Interviewer: How does a binder grip a surface that mixes greasy side chains with acidic ones, covering the first without stranding the charges of the second? That is the problem at this site on TVG0793261, a protein from Thermoplasma volcanium.

The target sequence is: MLRKRYIVVYSETPELLSDALFRKFRCKTKFRKENFIIVLASQFNKDKVINYINSEIIGSRTLVTSGTMRKCKAYINDIIGEDETDFEKRSREIEIRNTNQKR

The starting nanobody is: QVQLQESGGGLVQAGGSLRLSCTASGRTSSIRITGWFRQAPGKDREFVAAILWKIGITDNAGSVKGRFTISRDNAKNTVYLQMNSLKPEDTAVYYCAALLRYSRLSNFPGDYWGQGTQVTVSS

Structure prediction before any mutation:
């Protein structure tokens, strides 16, 4: 069975890299934050994609692969440090608070 | 709060090598980027090299690419700048800088700065 491989990539030019990977391998970029992107590959083309990134795209470097987006996003967030999305989560919780404590 | 201390500067002949060190103290776990800038007399301070602390990705200014290498020793909270094939135009005060948040490495905005170390390259 074909297994999905998510690749975390650092790039000085993430848009250029995303476009090149789509054109050459049909790899979709599933996530971007700052200089980091997560691209989706298959088990069969993963190594070719990694080699292409590391040898052909100046300023780009693969970091880790995983079978899940969750692990890839956690890896990126650990490197970046503090960019939490608590605001969106807190906004929904504020909506709940806003409605029930009135009487 | 972070303190940075540079060392390793000095006088060297053209073609020679020096290694600069920058040791961080204080809240070092908050550091995301450390790097080097330099300022020659009468010129603006310019970016030299930077390293992303957690994963070791680096960037160098074009003028020093291939000659200078930035590296780190996480156990010692120390960043190094290995300078090879030095030229008279590399003469400057070299400053270590640190940033406590993520940014692009090239010309990153430093939050904390060391006092600088003089590098003089004679012809």
């Amino acid at each position: 069975m074909l297994r999905k491989r998510y690749i975390v990539v650092y790039s000085e030019t993430p848009e250029l890299l995303s476009d090149a990977l789509f054109r050459k391998f049909r790899c979709k970029t599933k996530f971007r934050k700052e200089n980091f992107i997560i691209v989706l590959a298959s088990q069969f083309n993963k190594d070719k994609v990694i080699n292409y990134i590391n040898s052909e795209i100046i300023g780009s470097r693969t970091l880790v692969t995983s079978g899940t987006m969750r692990k890839c996003k956690a890896y990126i967030n650990d490197i970046i440090g503090e960019d939490e999305t608590d605001f969106e989560k807190r906004s929904r919780e504020i909506e709940i608070r806003n409605t029930n404590q009135k009487r | 709060q972070v303190q940075l201390q540079e060392s390793g500067g000095g006088l060297v002949q053209a073609g020679g090598s020096l290694r600069l060190s920058c040791t961080a103290s204080g809240r070092t776990s908050s550091i995301r980027i450390t790097g080097w800038f330099r300022q020659a007399p009468g010129k603006d301070r310019e970016f030299v090299a930077a390293i992303l602390w957690k994963i070791g990705i680096t960037d160098n200014a074009g003028s020093v690419k291939g000659r200078f290498t930035i590296s780190r020793d996480n156990a010692k909270n120390t960043v190094y700048l290995q300078m090879n094939s030095l030229k008279p135009e590399d003469t400057a005060v070299y400053y270590c800088a640190a940033l406590l948040r993520y940014s692009r490495l090239s010309n990153f905005p430093g939050d904390y700065w060391g006092q600088g170390t003089q590098v003089t390259v004679s012809s």

Designer: Every structure and binding effect here is a model prediction, and experiments might show otherwise. Numbering runs sequentially along each chain, without an antibody scheme. The site joins target strand residues Y10, F36 and L63, loop residues E34 and N35, and a helix carrying D78, I79 and I80. Each variant is compared with the working design, the best so far.

Interviewer: Binder R32, in CDR1, hydrogen-bonds to the backbone of target I80. What's the verdict on R32F?

Designer: Very unfavorable: predicted binding is much weaker, and the variant has no reliable pose. Phenylalanine cannot donate that hydrogen bond, which probably matters.

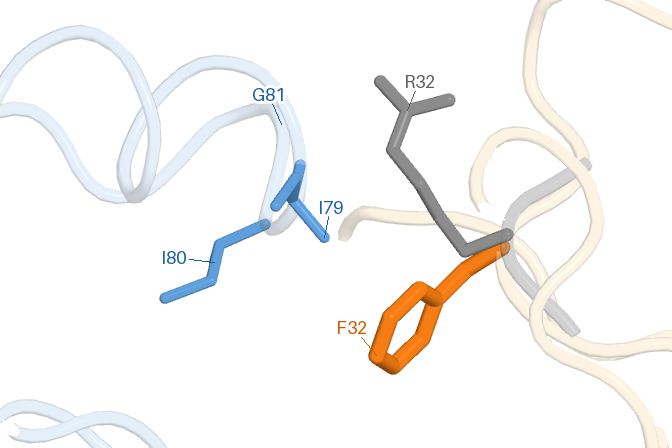
Binder R32F near target I79, I80 and G81, with the old side chain gray, the new one orange and target residues blue. These views use one predicted model apiece and draw its polar contacts as dashes; the text goes by what most predictions agree on, which may be fewer bonds.

Interviewer: Binder Y102, in CDR3, rests against target E34, N35, F36 and I80 and hydrogen-bonds to N35. How does Y102T look?

Designer: Poor; modelled binding deteriorates and the placement becomes uncertain. Threonine keeps a hydroxyl but is probably too short to span those residues.

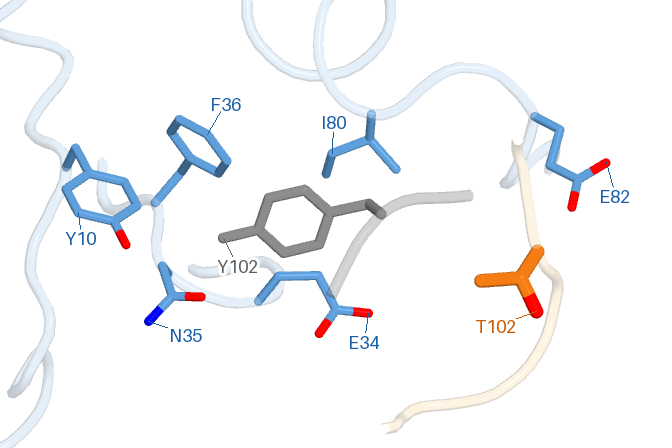
Binder Y102T near target E34, N35, F36 and I80.

Interviewer: Binder R104, also in CDR3, only grazes target N35. How does R104T affect recognition?

Designer: Recognition is predicted to suffer, and no dependable pose emerges. So faint a contact hardly explains that; perhaps branched threonine alters the loop's shape.

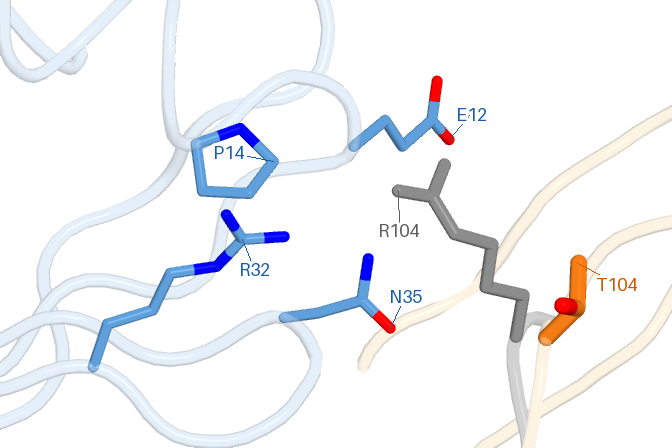
Binder R104T near target E12, P14, R32 and N35.

Interviewer: Binder W53, in CDR2, makes no lasting target contact. Does W53L strengthen or weaken the complex?

Designer: It strengthens the predicted complex and is carried forward. Leucine makes no lasting contact either, but backbone hydrogen bonds appear from binder I55 to target R61 and from binder Y102 to target I80. Less bulk may let the loops settle better.

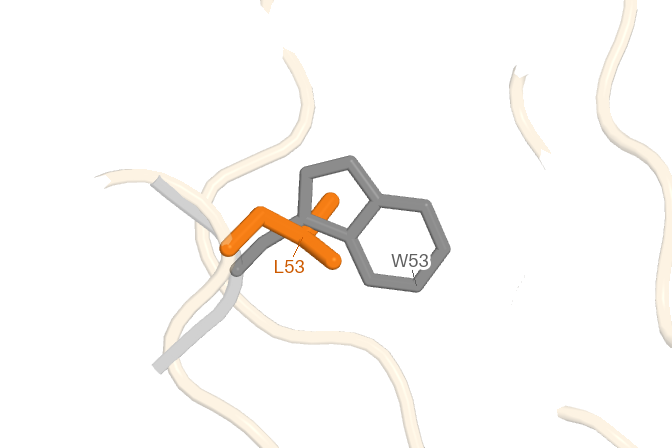
Binder W53L, with no target residue close enough to draw.

Interviewer: Binder R32 now bonds to the backbone of target I79 and lies against I80 and G81. Tell me if R32Y compromises binding.

Designer: Yes, severely in the prediction, with no trustworthy pose left. Tyrosine can donate a hydrogen bond, but its rigid, neutral ring seems a poor replacement for a flexible cation at the end of this helix.

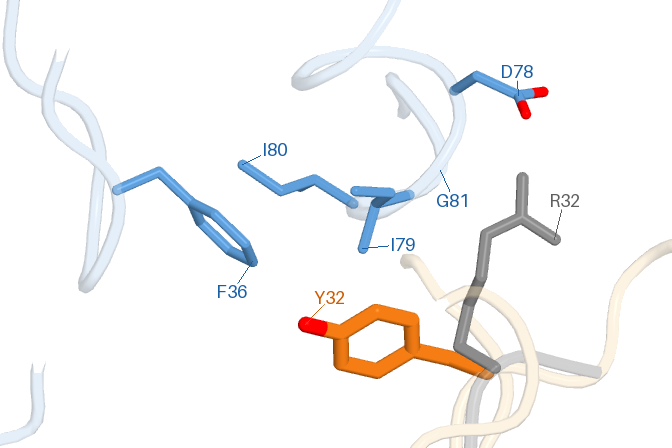
Binder R32Y near target D78, I79, I80 and G81.

Interviewer: Binder L52, in CDR2, leans on target I79. Where does L52I rank?

Designer: About level with the working design in predicted binding, so leucine stays. The pose shifts, and isoleucine just brushes target Y10 and I79. The position appears to tolerate either hydrophobic shape.

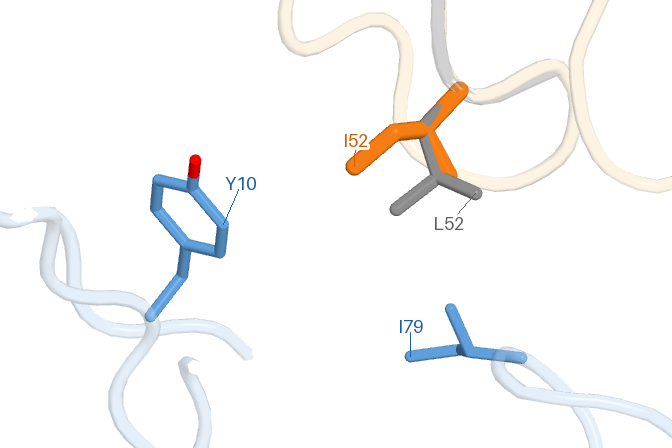
Binder L52I near target Y10 and I79.

Interviewer: Binder I55, in CDR2, nestles against target F36, L63 and I79, and its backbone bonds to R61. What's the verdict on I55T?

Designer: Strongly unfavorable, with much weaker modelled binding and no settled pose. Threonine is smaller and brings a hydroxyl into a greasy patch, so it likely covers less surface while giving up water for little return.

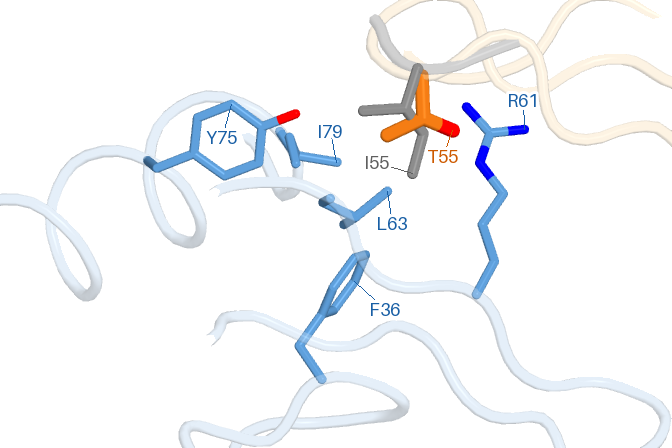
Binder I55T near target F36, L63, I79 and R61.

Interviewer: Its neighbour K54 forms a salt bridge with target D78 and touches I79. How does K54F look?

Designer: Poor: binding is expected to decline, and the binder cannot be placed with confidence. A ring might still cover I79, but it cannot pair with the aspartate.

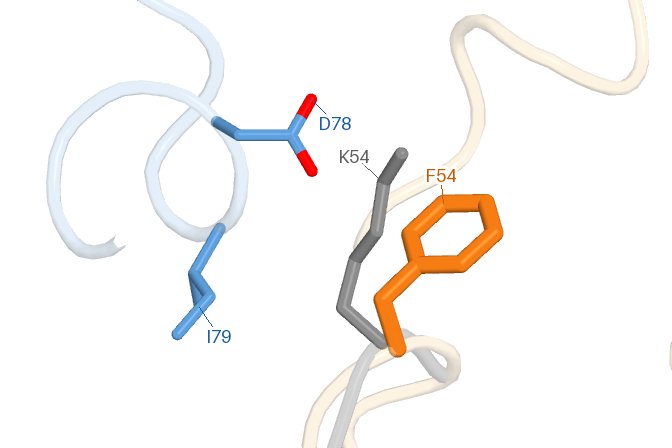
Binder K54F near target D78 and I79.

Interviewer: And what does K54E, at that same contact with target D78 and I79, do to recognition?

Designer: Predicted recognition suffers badly, again without a reliable pose. Glutamate would face D78 with a like charge. Removing the positive charge hurts and reversing it hurts more, which suggests the salt bridge matters.

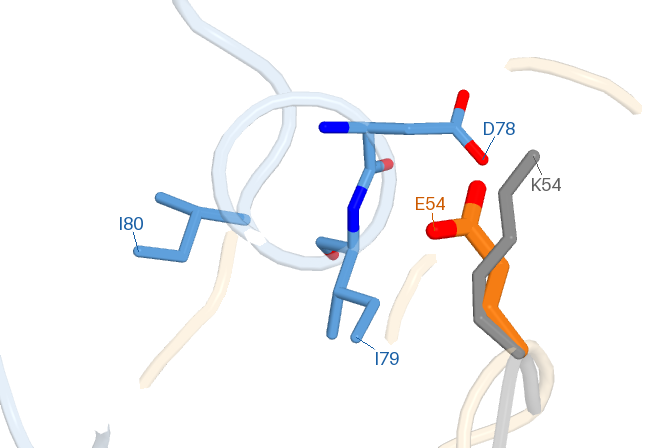
Binder K54E near target D78, I79 and I80.

Interviewer: Binder Y102 retains its contacts with target E34, N35, F36 and I80, plus the backbone bond to I80. Does Y102S strengthen or weaken the complex?

Designer: It greatly weakens the modelled complex, leaving the pose unresolved. As with threonine, a small hydroxyl side chain apparently cannot replace the ring's broad surface.

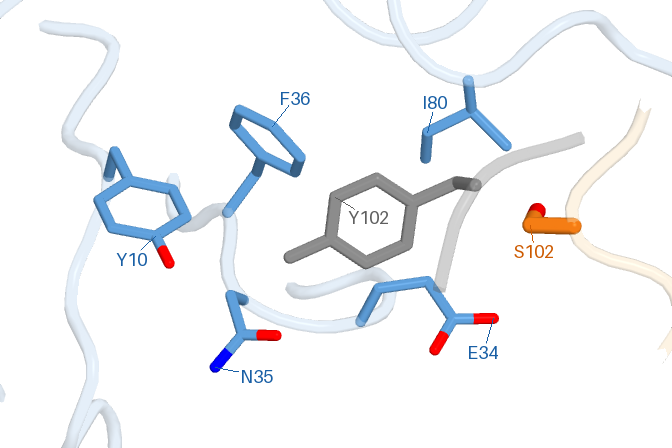
Binder Y102S near target E34, N35, F36 and I80.

Interviewer: Binder L99, in CDR3, has no persistent target contact. Does L99R compromise binding?

Designer: It doesn't; predicted binding is far stronger, and R99 joins L53 in the working design. The new arginine makes no persistent contact itself, but binder R101 gains a salt bridge with target E34 and settles against I80. R99 may reposition the loop, or its charge may suit this acidic site.

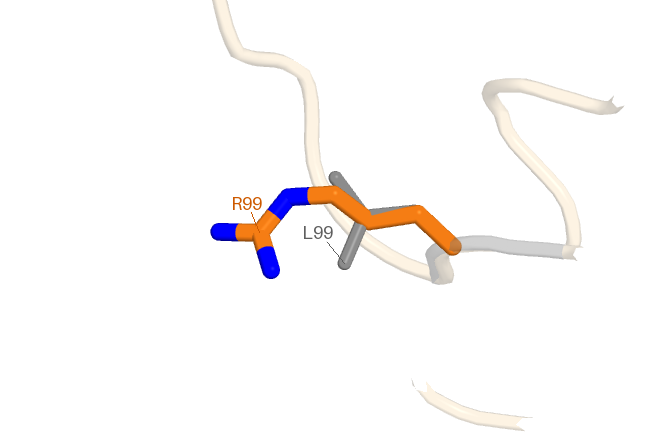
Binder L99R, with no target residue within drawing range.

Interviewer: Binder Y112, late in CDR3, also lacks a steady contact. How does Y112K rank?

Designer: Far below the working design in computed binding. Lysine finds no steady partner, and the pose moves. Binder R32 loses its backbone bonds to target D78 and I79 and its contact with I80. Binder K54 and I57 gain some packing, but binder D59 approaches the like-charged target E12. Tyrosine may support the loop arrangement, and extra positive charge alone seems insufficient.

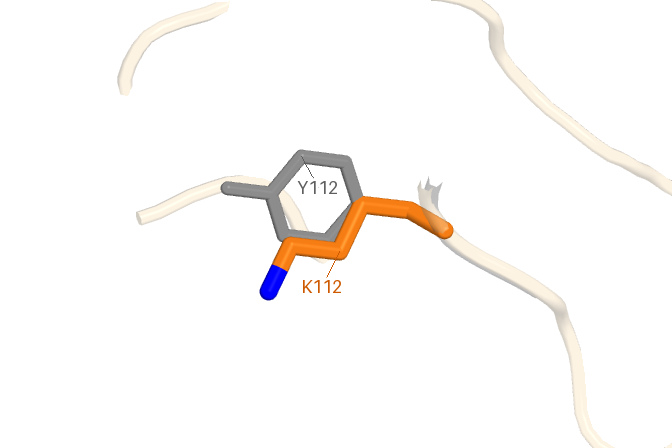
Binder Y112K, with no target residue near enough to show.

Interviewer: Binder Y102 now touches target Y10 as well as E34, N35, F36 and I80. What's the verdict on Y102W?

Designer: Very unfavorable, with much weaker binding predicted. Tryptophan keeps those contacts and the bond to N35, but not the backbone bond to I80. The pose shifts: binder L52 trades target I79 for Y10, and binder R32 loses its backbone bond to D78 and its contact with G81. The larger ring seems to fit only by displacing other anchors.

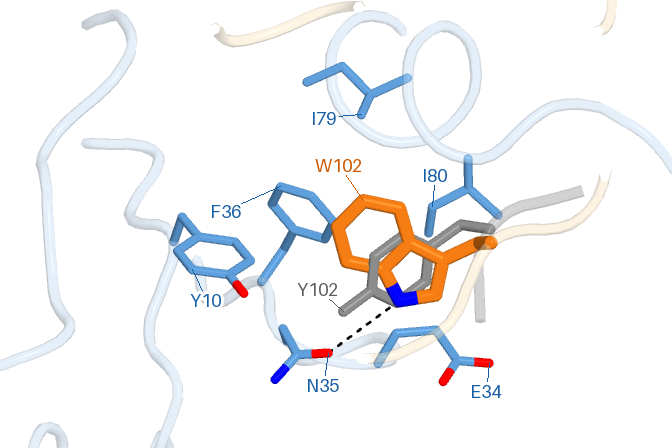
Binder Y102W near target Y10, E34, N35, F36 and I80.

Interviewer: Binder L100, in CDR3, skims target I80 and G81. How does L100E look?

Designer: Poor; expected binding falls. Glutamate skims the same residues, so the contacts don't explain it. Repulsion from nearby target E82 and E84 is a plausible cause.

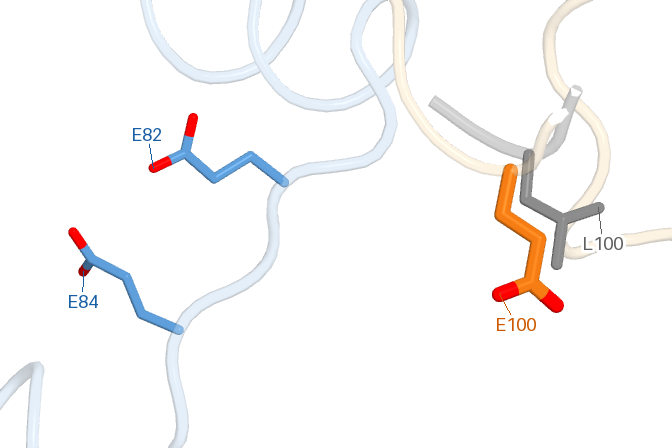
Binder L100E near target E82 and E84.

Interviewer: Binder R101 pairs with target E34 and lies against I80. Help me understand the effect of R101P on recognition.

Designer: Modelled recognition drops sharply, and no credible pose remains. Proline removes the charge and constrains the CDR3 backbone beside Y102. Either could be responsible.

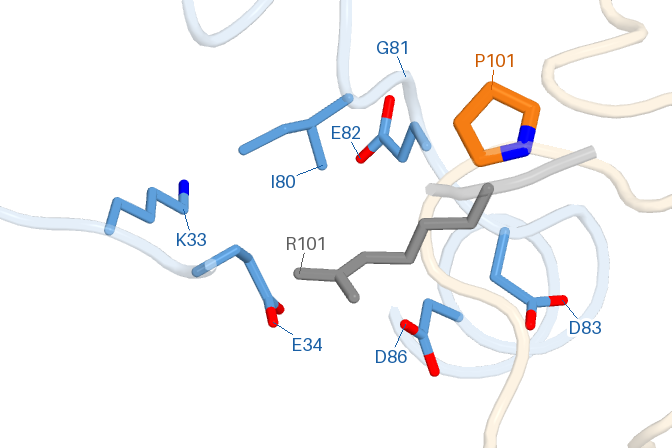
Binder R101P near target E34, I80, G81, E82 and D83.

Interviewer: Binder R104 has no regular target contact at this stage. Does R104G strengthen or weaken the complex?

Designer: It strengthens it in the prediction, so G104 is kept alongside L53 and R99. Glycine adds no contact of its own, but binder R32 gains a salt bridge with target D78, and binder R101 reaches G81. Since threonine hurt here in the starting design, simply removing arginine may not be the point. Glycine may allow a backbone shape that neither of the others favors.

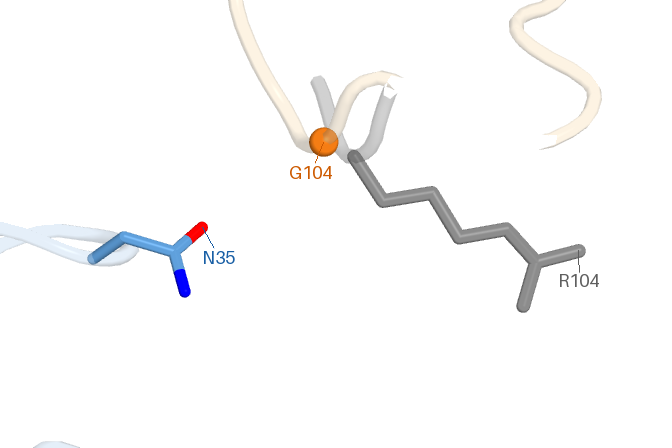
Binder R104G near target N35.

Interviewer: Binder R32 now has that salt bridge, bonds to the backbone of target D78 and I79, and touches I80 and G81. Tell me if R32K compromises binding.

Designer: Yes, predicted binding weakens. Lysine keeps the packing and the backbone bond to D78, but loses the salt bridge and the bond to I79. Binder R101 also slips off target G81, E82 and D83. Charge probably helps, since the aromatics fared worse, but arginine's forked tip can serve several partners at once.

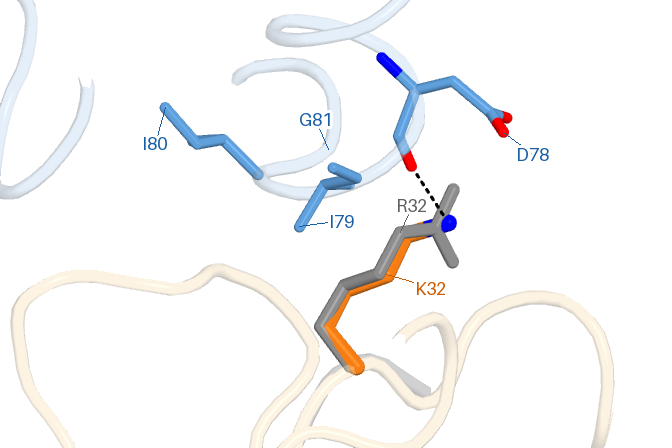
Binder R32K near target D78, I79, I80 and G81.

Interviewer: Binder Y102 still sits against target E34, N35, F36 and I80, bonding to N35 and the I80 backbone. Where does Y102N rank?

Designer: Far below the working design in modelled binding, with no convincing pose. Asparagine can hydrogen-bond but offers little surface to F36 and I80. With smaller residues and tryptophan all losing ground, tyrosine's size and shape appear to matter.

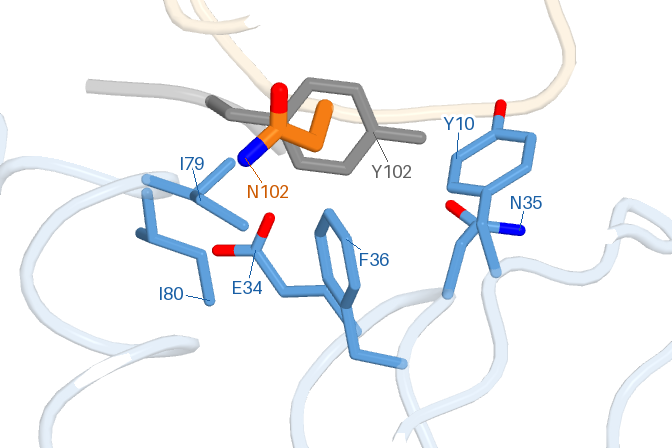
Binder Y102N near target E34, N35, F36 and I80.

Interviewer: Binder N107, in CDR3, has no stable target contact. What's the verdict on N107G?

Designer: Indifferent: no real change in predicted binding, so asparagine stays. Glycine makes no stable contact either, and extra flexibility apparently offers little here.

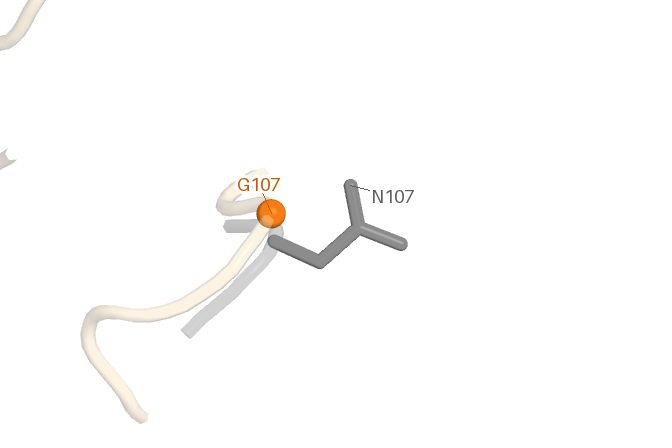
Binder N107G, with no target residue close enough to draw.

Interviewer: Which design comes out best overall?

Designer: The one carrying W53L, L99R and R104G. It is predicted to bind far better than the start, with a confidently modelled interface.

Its sequence is: QVQLQESGGGLVQAGGSLRLSCTASGRTSSIRITGWFRQAPGKDREFVAAILLKIGITDNAGSVKGRFTISRDNAKNTVYLQMNSLKPEDTAVYYCAARLRYSGLSNFPGDYWGQGTQVTVSS

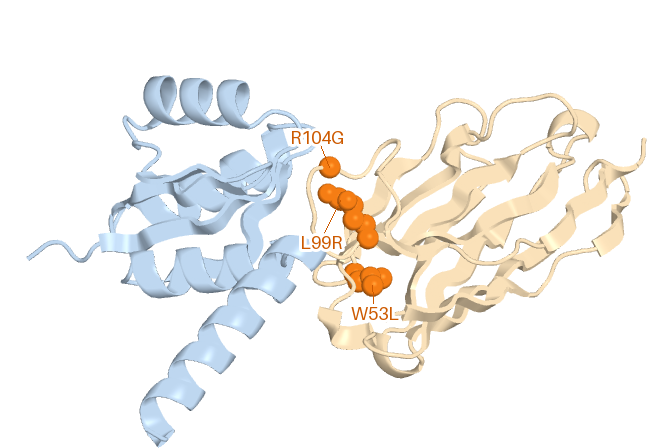
The final complex, with the target pale blue, the binder pale orange and side chains that differ from the start as orange spheres.

Interviewer: So what does this target want from a binder?

Designer: The predictions favor a hydrophobic center bordered by positive charges. Binder I55 covers target F36, L63 and I79, supported by an aliphatic residue at 52, while binder I57 rests on target Y10 and R61. Binder position 102 prefers tyrosine, which spans target E34, N35, F36 and I80. Around them, binder R32 engages target D78 and the backbone at the helix end, binder K54 also pairs with D78, and binder R101 pairs with target E34. Binder L100 and Y112 end up meeting target E84.

The predictions disfavor acids at binder positions 54 and 100, aromatics at 32 and 54, threonine at 55 and 104, proline at 101, lysine at 32 and 112, and smaller polar residues or tryptophan at 102. They also reward attention to residues that make no steady contact: binder L53, R99 and G104 all seem to help by letting other residues fit the target better.